Antibody Fv variants against a Sulfobacillus HicB-like antitoxin

The target is the HicB-like antitoxin of toxin-antitoxin system domain-containing protein from Sulfobacillus.

Target sequence, possibly a single domain: MARYTVIVEKGDGEYFAYVPALPGCTSAGKTPGEALDQIIEAINLTIVYLAEHQIPIPDRVETIAEVEVN

Starting Fv, numbered sequentially along each of VH and VL: VH: QVQLVQSGAEVKKPGASVKVSCKASGYTYTNGFTHWVRQAPGQGLEWMGRINPKYDDIKYAPRLQDRVTMTRDTSTSTVYMELSSLRSEDTAVYYCARGFPIGFSPEYWGQGTTVTVSS VL: DVVMTQSPLSLPVTLGQPASISCKSSQSLDSPYAGTQLNWFQQRPGQSPRRLIYEVSNRDSGVPDRFSGSGSGTDFTLKISRVEAEDVGVYYCMQGLRFTLTFGQGTRLEIK

Folding the sequences together gives this model.
Amino acid sequence: MARYTVIVEKGDGEYFAYVPALPGCTSAGKTPGEALDQIIEAINLTIVYLAEHQIPIPDRVETIAEVEVN
Amino acid sequence: QVQLVQSGAEVKKPGASVKVSCKASGYTYTNGFTHWVRQAPGQGLEWMGRINPKYDDIKYAPRLQDRVTMTRDTSTSTVYMELSSLRSEDTAVYYCARGFPIGFSPEYWGQGTTVTVSS
Amino acid sequence: DVVMTQSPLSLPVTLGQPASISCKSSQSLDSPYAGTQLNWFQQRPGQSPRRLIYEVSNRDSGVPDRFSGSGSGTDFTLKISRVEAEDVGVYYCMQGLRFTLTFGQGTRLEIK
């Protein structure tokens, strides 16, 4: 069982989910929950597609951090 | 196998409305967006909007948003596009399309529905 | 609004010769999270569009390896290494960021 970091971005009244380890793997929804629900299926489909075409599955992103500057 | 089957050709008068259907088979229809794209004779492809039938999540192209309505019937795995206040420039082939994997780029396309608007 | 501009709009090619189609976007299509959302479609006469290439350079299943895509940012290219008779049709680039699709004007490829 693998875990993937997902970034949820709000834009133009919608929510977009992105998977940094899988750049083409995205979803959208009217709420963060809808976007996150769909990204799970998108990840699974992307992994199956990459495996079927013998494309290496990238390593996961382990950490996202915030740093203070200035 | 994913298939998108559209309703048949339509002939309409200016000012009328047309409703085109797109029935999906071979996958869970509620997974992702179905896009509508049209093509006037001899012209390029124009995006009209998209619908996620699972969440009834819709976005229209700004140029068409006041005349287009997209709906779904989950019991028949069908999405619909209705264009109102038809004009002669709305004469086109109308396609439904769905992207991979749930995606953002349309991989699967319907056969197209010709809509002719003439007086 | 992202504007997609193709050149040339008409491309007569001799059988067996290479062909190249340029696509330029009005803003960068690179995305740190979503990948570069540039795609190529082929529409043969009388048919629905068919996706050839997604995310700049990835060929779809069943697309011959004579088709290749390249580019980044705002400048993208589709190449056909040796044009065959079945390649006749109109080619479109498309951007798909945030599931909002914008097509180029199309490039009509013909055998001369």

All structures and binding effects here are predicted by computer, not measured.

Do VL G35M and VL R98L together weaken binding?

Prediction: Yes, severely. In the parent sequence, VL R98 in CDR-L3 forms a salt bridge with target E9 and lies against target F16, while VL G35 in CDR-L1 grazes target P23. The variant cannot be placed reliably on the target. Losing the positive charge or adding methionine's bulk could each be responsible, and neither mutation is kept.

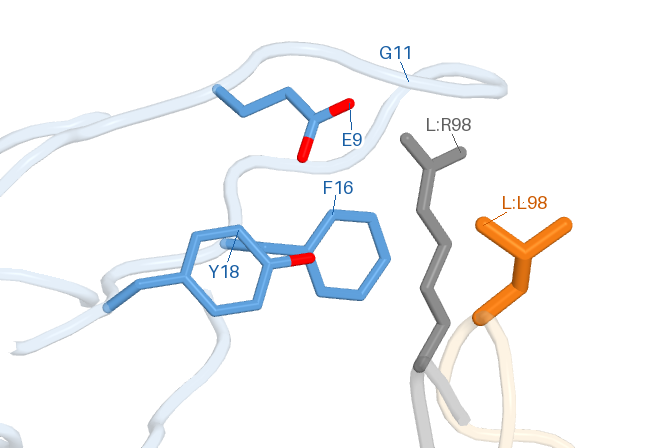
VL R98L, overlaid on the parent's pose near target E9, F16 and Y18, with the old side chain gray, the new one orange and target residues blue. Dashes in these pictures mark polar contacts in a single prediction; a bond that most other predictions lack is treated as absent in the text.

Is VL G35A on its own bad news for binding?

Prediction: Yes, binding suffers greatly. Alanine adds only a methyl group beside target P23, yet the model no longer settles on a binding arrangement. The glycine's faint contact does not explain so large a loss, and the parent sequence stays.

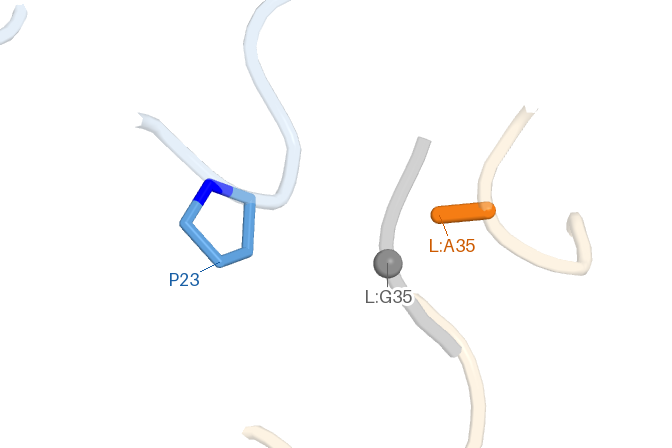
VL G35A beside target P23.

If I introduce VH P101L and VH I102V, does binding go down?

Prediction: Yes, it drops. In CDR-H3, VH P101 rests on L45 in a target helix, while VH I102 has no lasting partner. The variant's placement is uncertain. Replacing proline frees the backbone and might alter the loop, but the two effects cannot be separated. Both mutations are dropped.

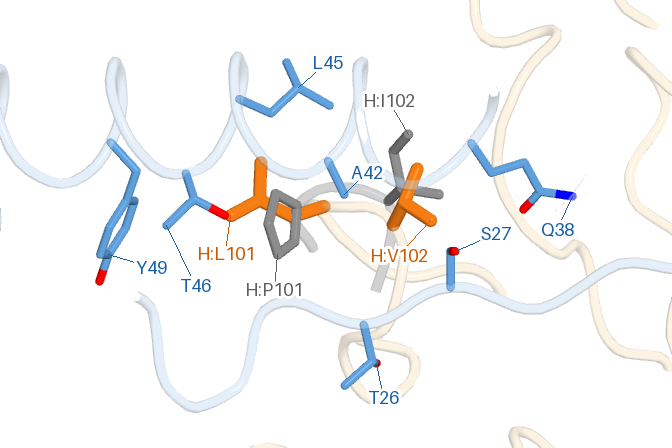
VH P101L and VH I102V near target T26, A42, L45 and Y49.

Would VL G35Y make this Fv worse or better at binding the target?

Prediction: Much worse. A large aromatic ring replaces the glycine next to target P23, and no dependable complex emerges. Crowding against this target loop is a plausible cause, though only an inference. The parent sequence is unchanged.

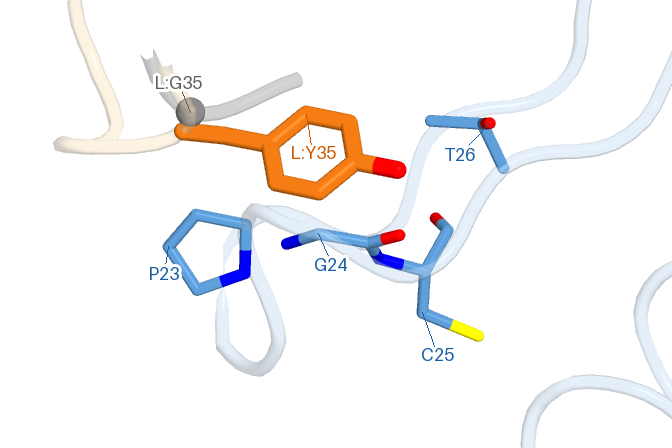
VL G35Y, overlaid on the parent's pose beside target P23, G24, C25 and T26.

What is the expected affinity change for the variant with VH R50P and VL S61K?

Prediction: A large decrease. VH R50 in CDR-H2 forms a salt bridge with target E14, whereas VL S61 in CDR-L2 only brushes target H53. The variant has no trustworthy pose. Proline removes the charge and may distort the backbone, making it the likelier culprit, but it is not tested alone. The pair is discarded.

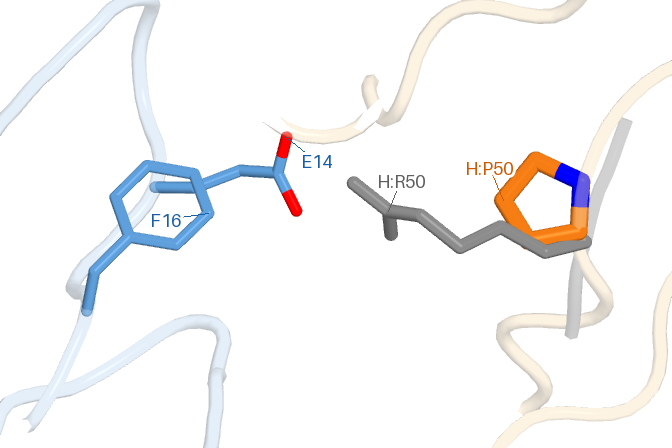
VH R50P, overlaid on the parent's pose near target E14 and F16.

Is the effect of VL Y33E on affinity enhancing, neutral or detrimental?

Prediction: Detrimental. VL Y33 in CDR-L1 covers a largely nonpolar patch made of target I7, Y18 and P20. With glutamate there, the model is unsure where the Fv sits. A charged carboxylate probably suits this patch poorly, especially with target E9 nearby, so the tyrosine stays.

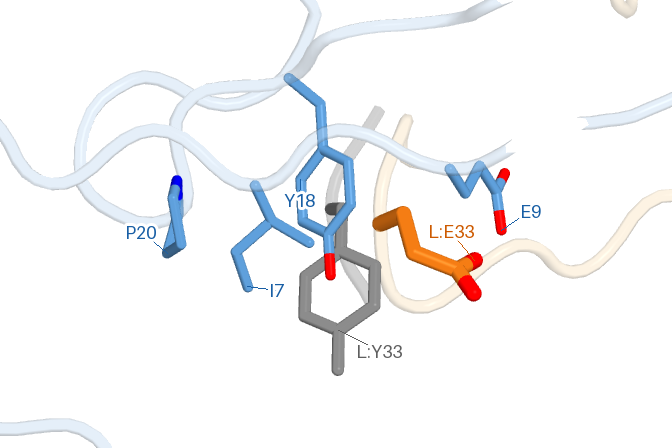
VL Y33E near target I7, E9, Y18 and P20.

Does VH F100L weaken binding?

Prediction: No, binding looks unaffected. VH F100 in CDR-H3 only skims target L45, and leucine makes no persistent contact. Elsewhere, VH Y55 gains packing against target D37. The ring at VH 100 seems to contribute little, and the mutation is not carried forward.

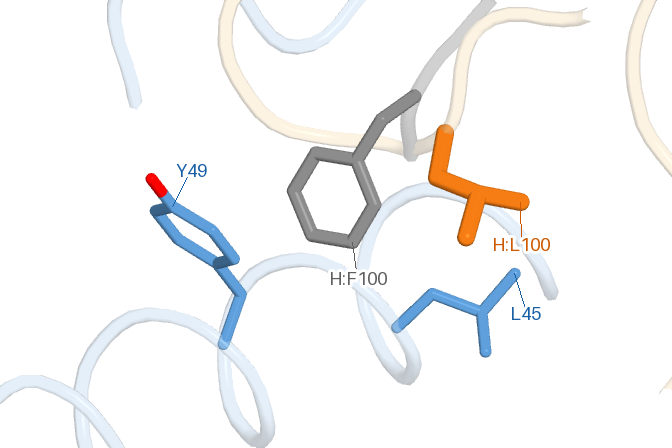
VH F100L near target L45 and Y49.

Are VH D57G and VL S31H bad news for binding?

Prediction: No, good news: binding rises. VH D57 in CDR-H2 touches target K30 but holds its negative charge close to target E14 and E34. Glycine removes that charge and only just reaches target E14. In CDR-L1, VL S31 has no stable partner, whereas histidine hydrogen-bonds to target E9 and lies against target Y18.

Elsewhere, VH T30 gains a hydrogen bond to target E41, and VH P101 meets target A42. Hydrogen bonds from VH N52 to target Q38 and from VH Y55 to target D37 disappear, as does the salt bridge from VH K59 to target E14. Less repulsion, the histidine's contacts or both may outweigh these losses. This variant becomes the parent sequence.

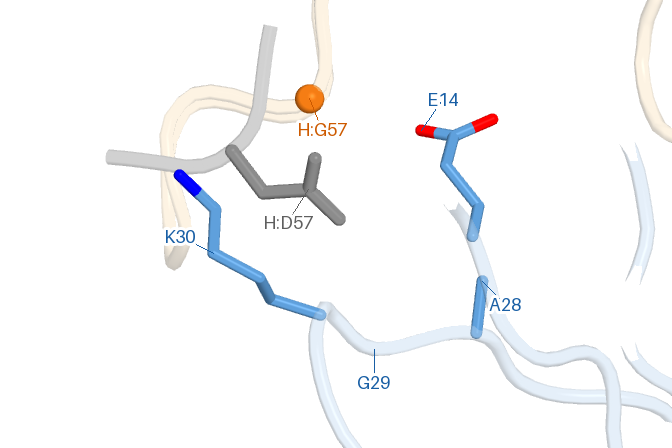
VH D57G near target E14, A28, G29 and K30.

If I now introduce VH Y55G and VH P101F, does binding go down?

Prediction: Yes, it falls. VH Y55 in CDR-H2 sits against target A28 and G29 in this parent, and glycine gives up that contact. At VH 101, phenylalanine keeps target L45 and trades target A42 for Y49. VL Y33 picks up target P20, but VH N31 leaves target Q38, and VH D56 approaches the like-charged target E34. Losing the tyrosine may be the main cost, although it is not isolated. Neither mutation is kept.

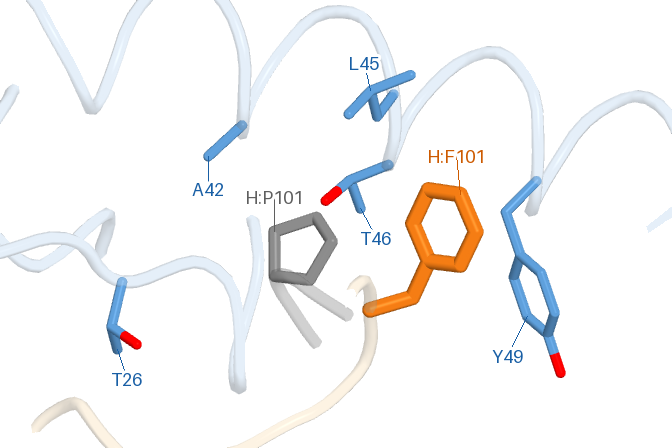
VH P101F near target A42, L45, T46 and Y49.

Would VH K54R with VH P101W make binding worse or better?

Prediction: Neither. In CDR-H2, lysine's contact with target Q38 gives way to an arginine salt bridge with target E41, while VH T30 loses its hydrogen bond to that glutamate. Tryptophan shifts the VH 101 contacts along the helix, from target A42 and L45 to T46 and Y49. VH N52 also bonds to target Q38, and VL Y33 reaches target P20. A large ring apparently fits here, but the exchanges bring no net gain, and the parent sequence stands.

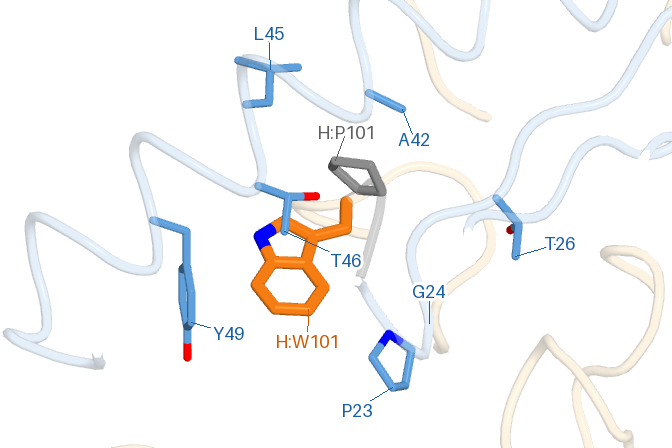
VH P101W near target A42, L45, T46 and Y49.

What is the expected affinity change for the VH T28K variant?

Prediction: None to speak of. VH T28 in CDR-H1 is at the edge of contact with target E41, and lysine finds no regular partner. Added positive charge seems of little use if it pairs with nothing. The mutation is left out.

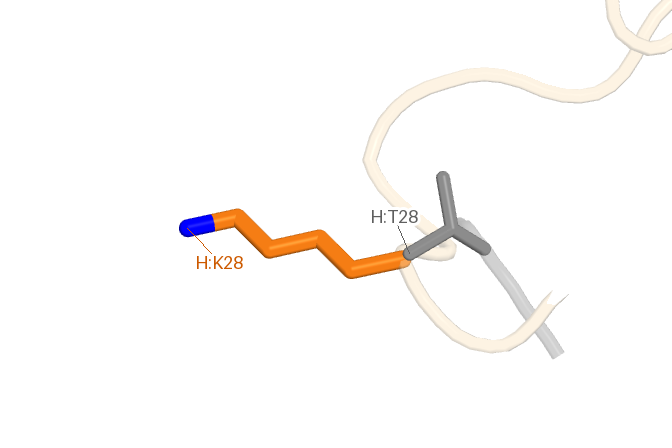
VH T28K, with no target residue close enough to be drawn.

How should VH F33N with VL S61H be classified: enhancing, neutral or detrimental?

Prediction: Neutral. Asparagine loses the contact that VH F33 in CDR-H1 makes with target A28, while histidine turns a glancing touch on target H53 into packing. VH N31 adds a backbone hydrogen bond with target E41, and VH N52 bonds to target Q38. These changes may cancel, or each may be small. The pair is not adopted.

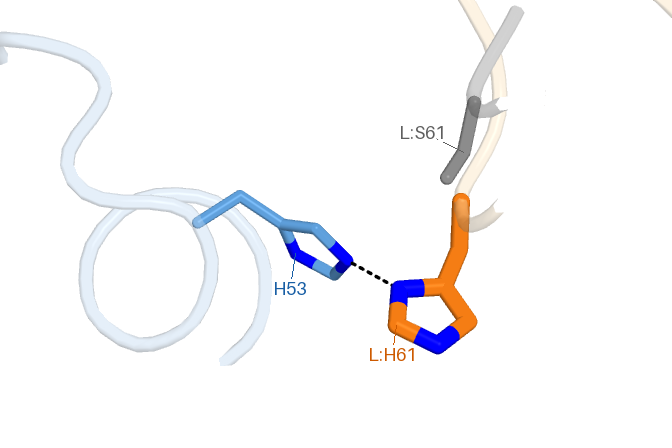
VL S61H beside target H53.

Does VH T30Y weaken binding?

Prediction: No, it looks about the same. VH T30 in CDR-H1 hydrogen-bonds to target E41, including through backbone, and tyrosine holds no such contact. VH K54 forms a salt bridge with that glutamate instead, which may compensate. The parent sequence keeps its threonine.

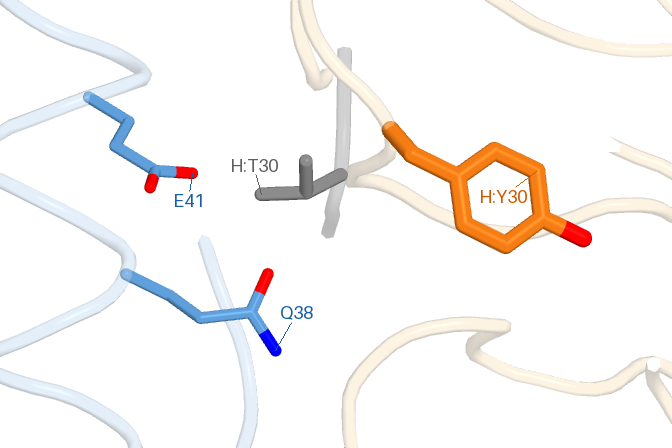
VH T30Y near target Q38 and E41.

Is VH N31V bad news for binding?

Prediction: No, binding improves. In CDR-H1, asparagine leans on target Q38, whereas valine settles against target E41 and L45. VH T30 and VH G32 gain backbone hydrogen bonds with target Q38, and VH N52 bonds to it too. VH T30 gives up its bond to target E41, and VH P101 leaves target A42. Valine's compact, nonpolar side chain probably suits the leucine and the glutamate's carbon stem, and may seat the loop better on the helix. VH N31V joins the parent sequence.

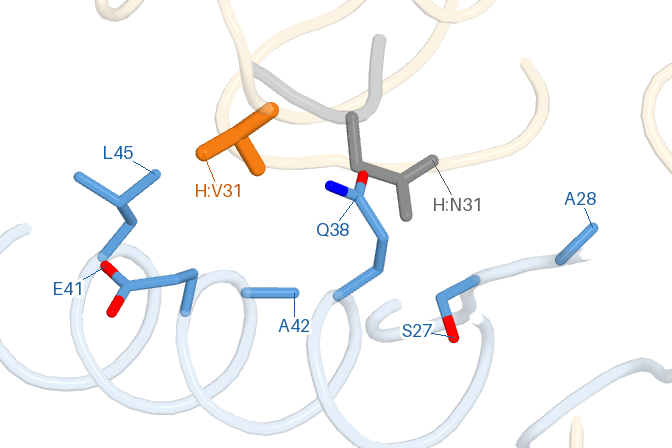
VH N31V near target Q38, E41, A42 and L45.

If I introduce VL R98N, does binding go down?

Prediction: Yes, it drops. VL R98 now forms salt bridges with target E9 and D12 and lies along target F16. Asparagine, shorter and uncharged, retains only a trace of the F16 contact. A new salt bridge from VH K59 to target D12 does not make up the difference, suggesting that arginine's charge and reach matter here. The arginine stays.

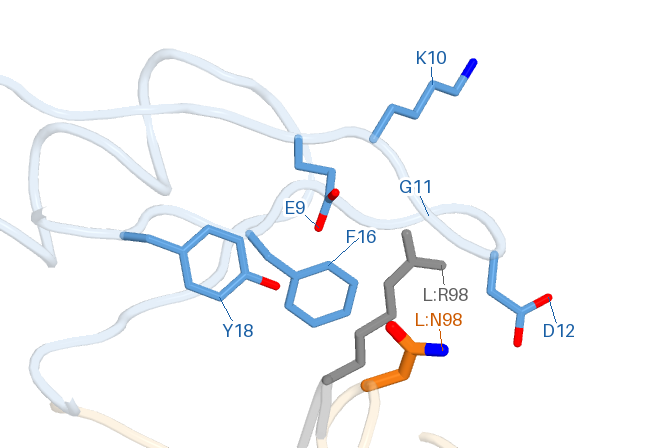
VL R98N near target E9, D12, F16 and Y18.

Would VL F99N make the Fv a worse or a better binder?

Prediction: Worse. VL F99 in CDR-L3 spreads across the target strands at F16, T26, S27 and A28, a surface that asparagine scarcely reaches. VH F104 gains contact with target Y18, but VH K54 and VH Y55 lose the hold they have on target D37 in this parent. A small polar group probably cannot replace the ring's broad packing, and the mutation is rejected.

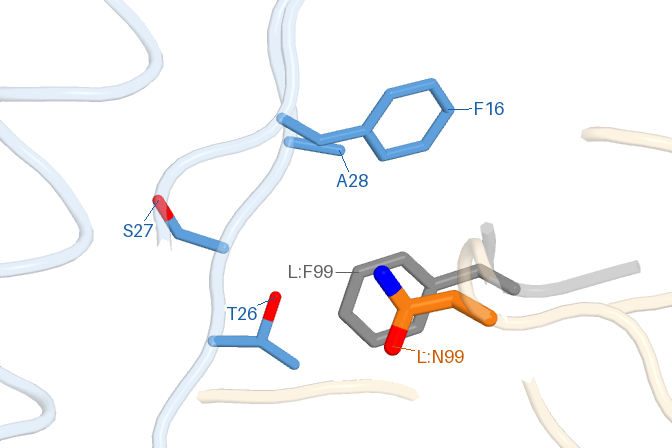
VL F99N near target F16, T26, S27 and A28.

What is the expected affinity change for VL G35A in the current parent sequence?

Prediction: An increase. Where glycine only grazes target P23, alanine nestles against it and forms a hydrogen bond with it, backbone to backbone. VH F104 also gains contact with target C25. The same mutation fares far worse in the starting Fv, so its predicted effect depends on the background. The mutations acquired since then may position CDR-L1 so that a methyl group fits, though which of them matters is unresolved. VL G35A is kept.

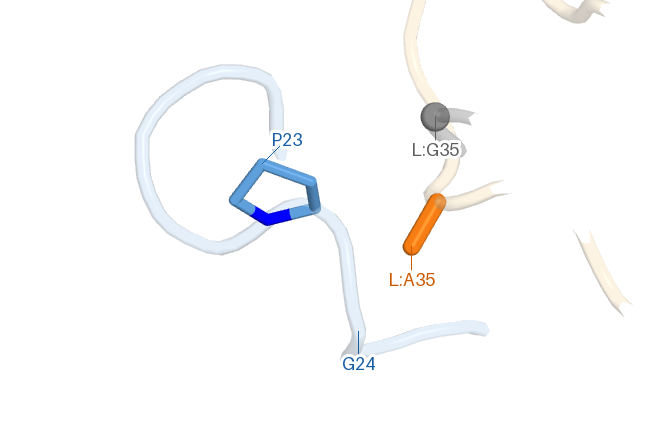
VL G35A beside target P23 and G24.

The best design overall carries VH N31V, VH D57G, VL S31H and VL G35A. It is predicted to bind far better than the starting Fv, with moderate confidence in the modelled interface.

Final sequence: VH: QVQLVQSGAEVKKPGASVKVSCKASGYTYTVGFTHWVRQAPGQGLEWMGRINPKYDGIKYAPRLQDRVTMTRDTSTSTVYMELSSLRSEDTAVYYCARGFPIGFSPEYWGQGTTVTVSS VL: DVVMTQSPLSLPVTLGQPASISCKSSQSLDHPYAATQLNWFQQRPGQSPRRLIYEVSNRDSGVPDRFSGSGSGTDFTLKISRVEAEDVGVYYCMQGLRFTLTFGQGTRLEIK

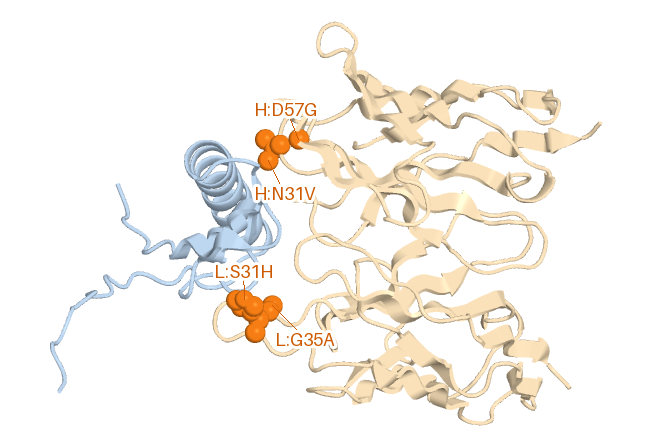
The whole final complex, with the target pale blue, the Fv pale orange and the side chains that differ from the start as orange spheres.

What, then, does this target want from a binder? The predictions favor aromatic side chains over its strands and adjoining loops: VL F99 on target F16 and T26 to A28, and VL Y33 on target I7 and Y18. The polar replacement tried at each lowers predicted binding. VH F104 covers target G24 to T26, though it is never varied.

They also favor positive charges that reach an acidic partner, most clearly VL R98 at target E9. VH R50 at target E14 and VH K54 at target D37 fit this pattern, but are changed only alongside other mutations. Along the target helix, a compact nonpolar residue is favored at VH 31, with VH G32 and VH N52 bonding to target Q38 and VH Y55 lying beside them. Glycine at VH 57 and histidine at VL 31 are favored as a pair, and alanine at VL 35 helps in the design that already has that pair and VH V31.

The predictions argue against bulk at VL 35 and, less directly, against proline at VH 50, glycine at VH 55 and acidic side chains near the target's glutamates. They also favor retesting a small mutation once the interface around it has changed.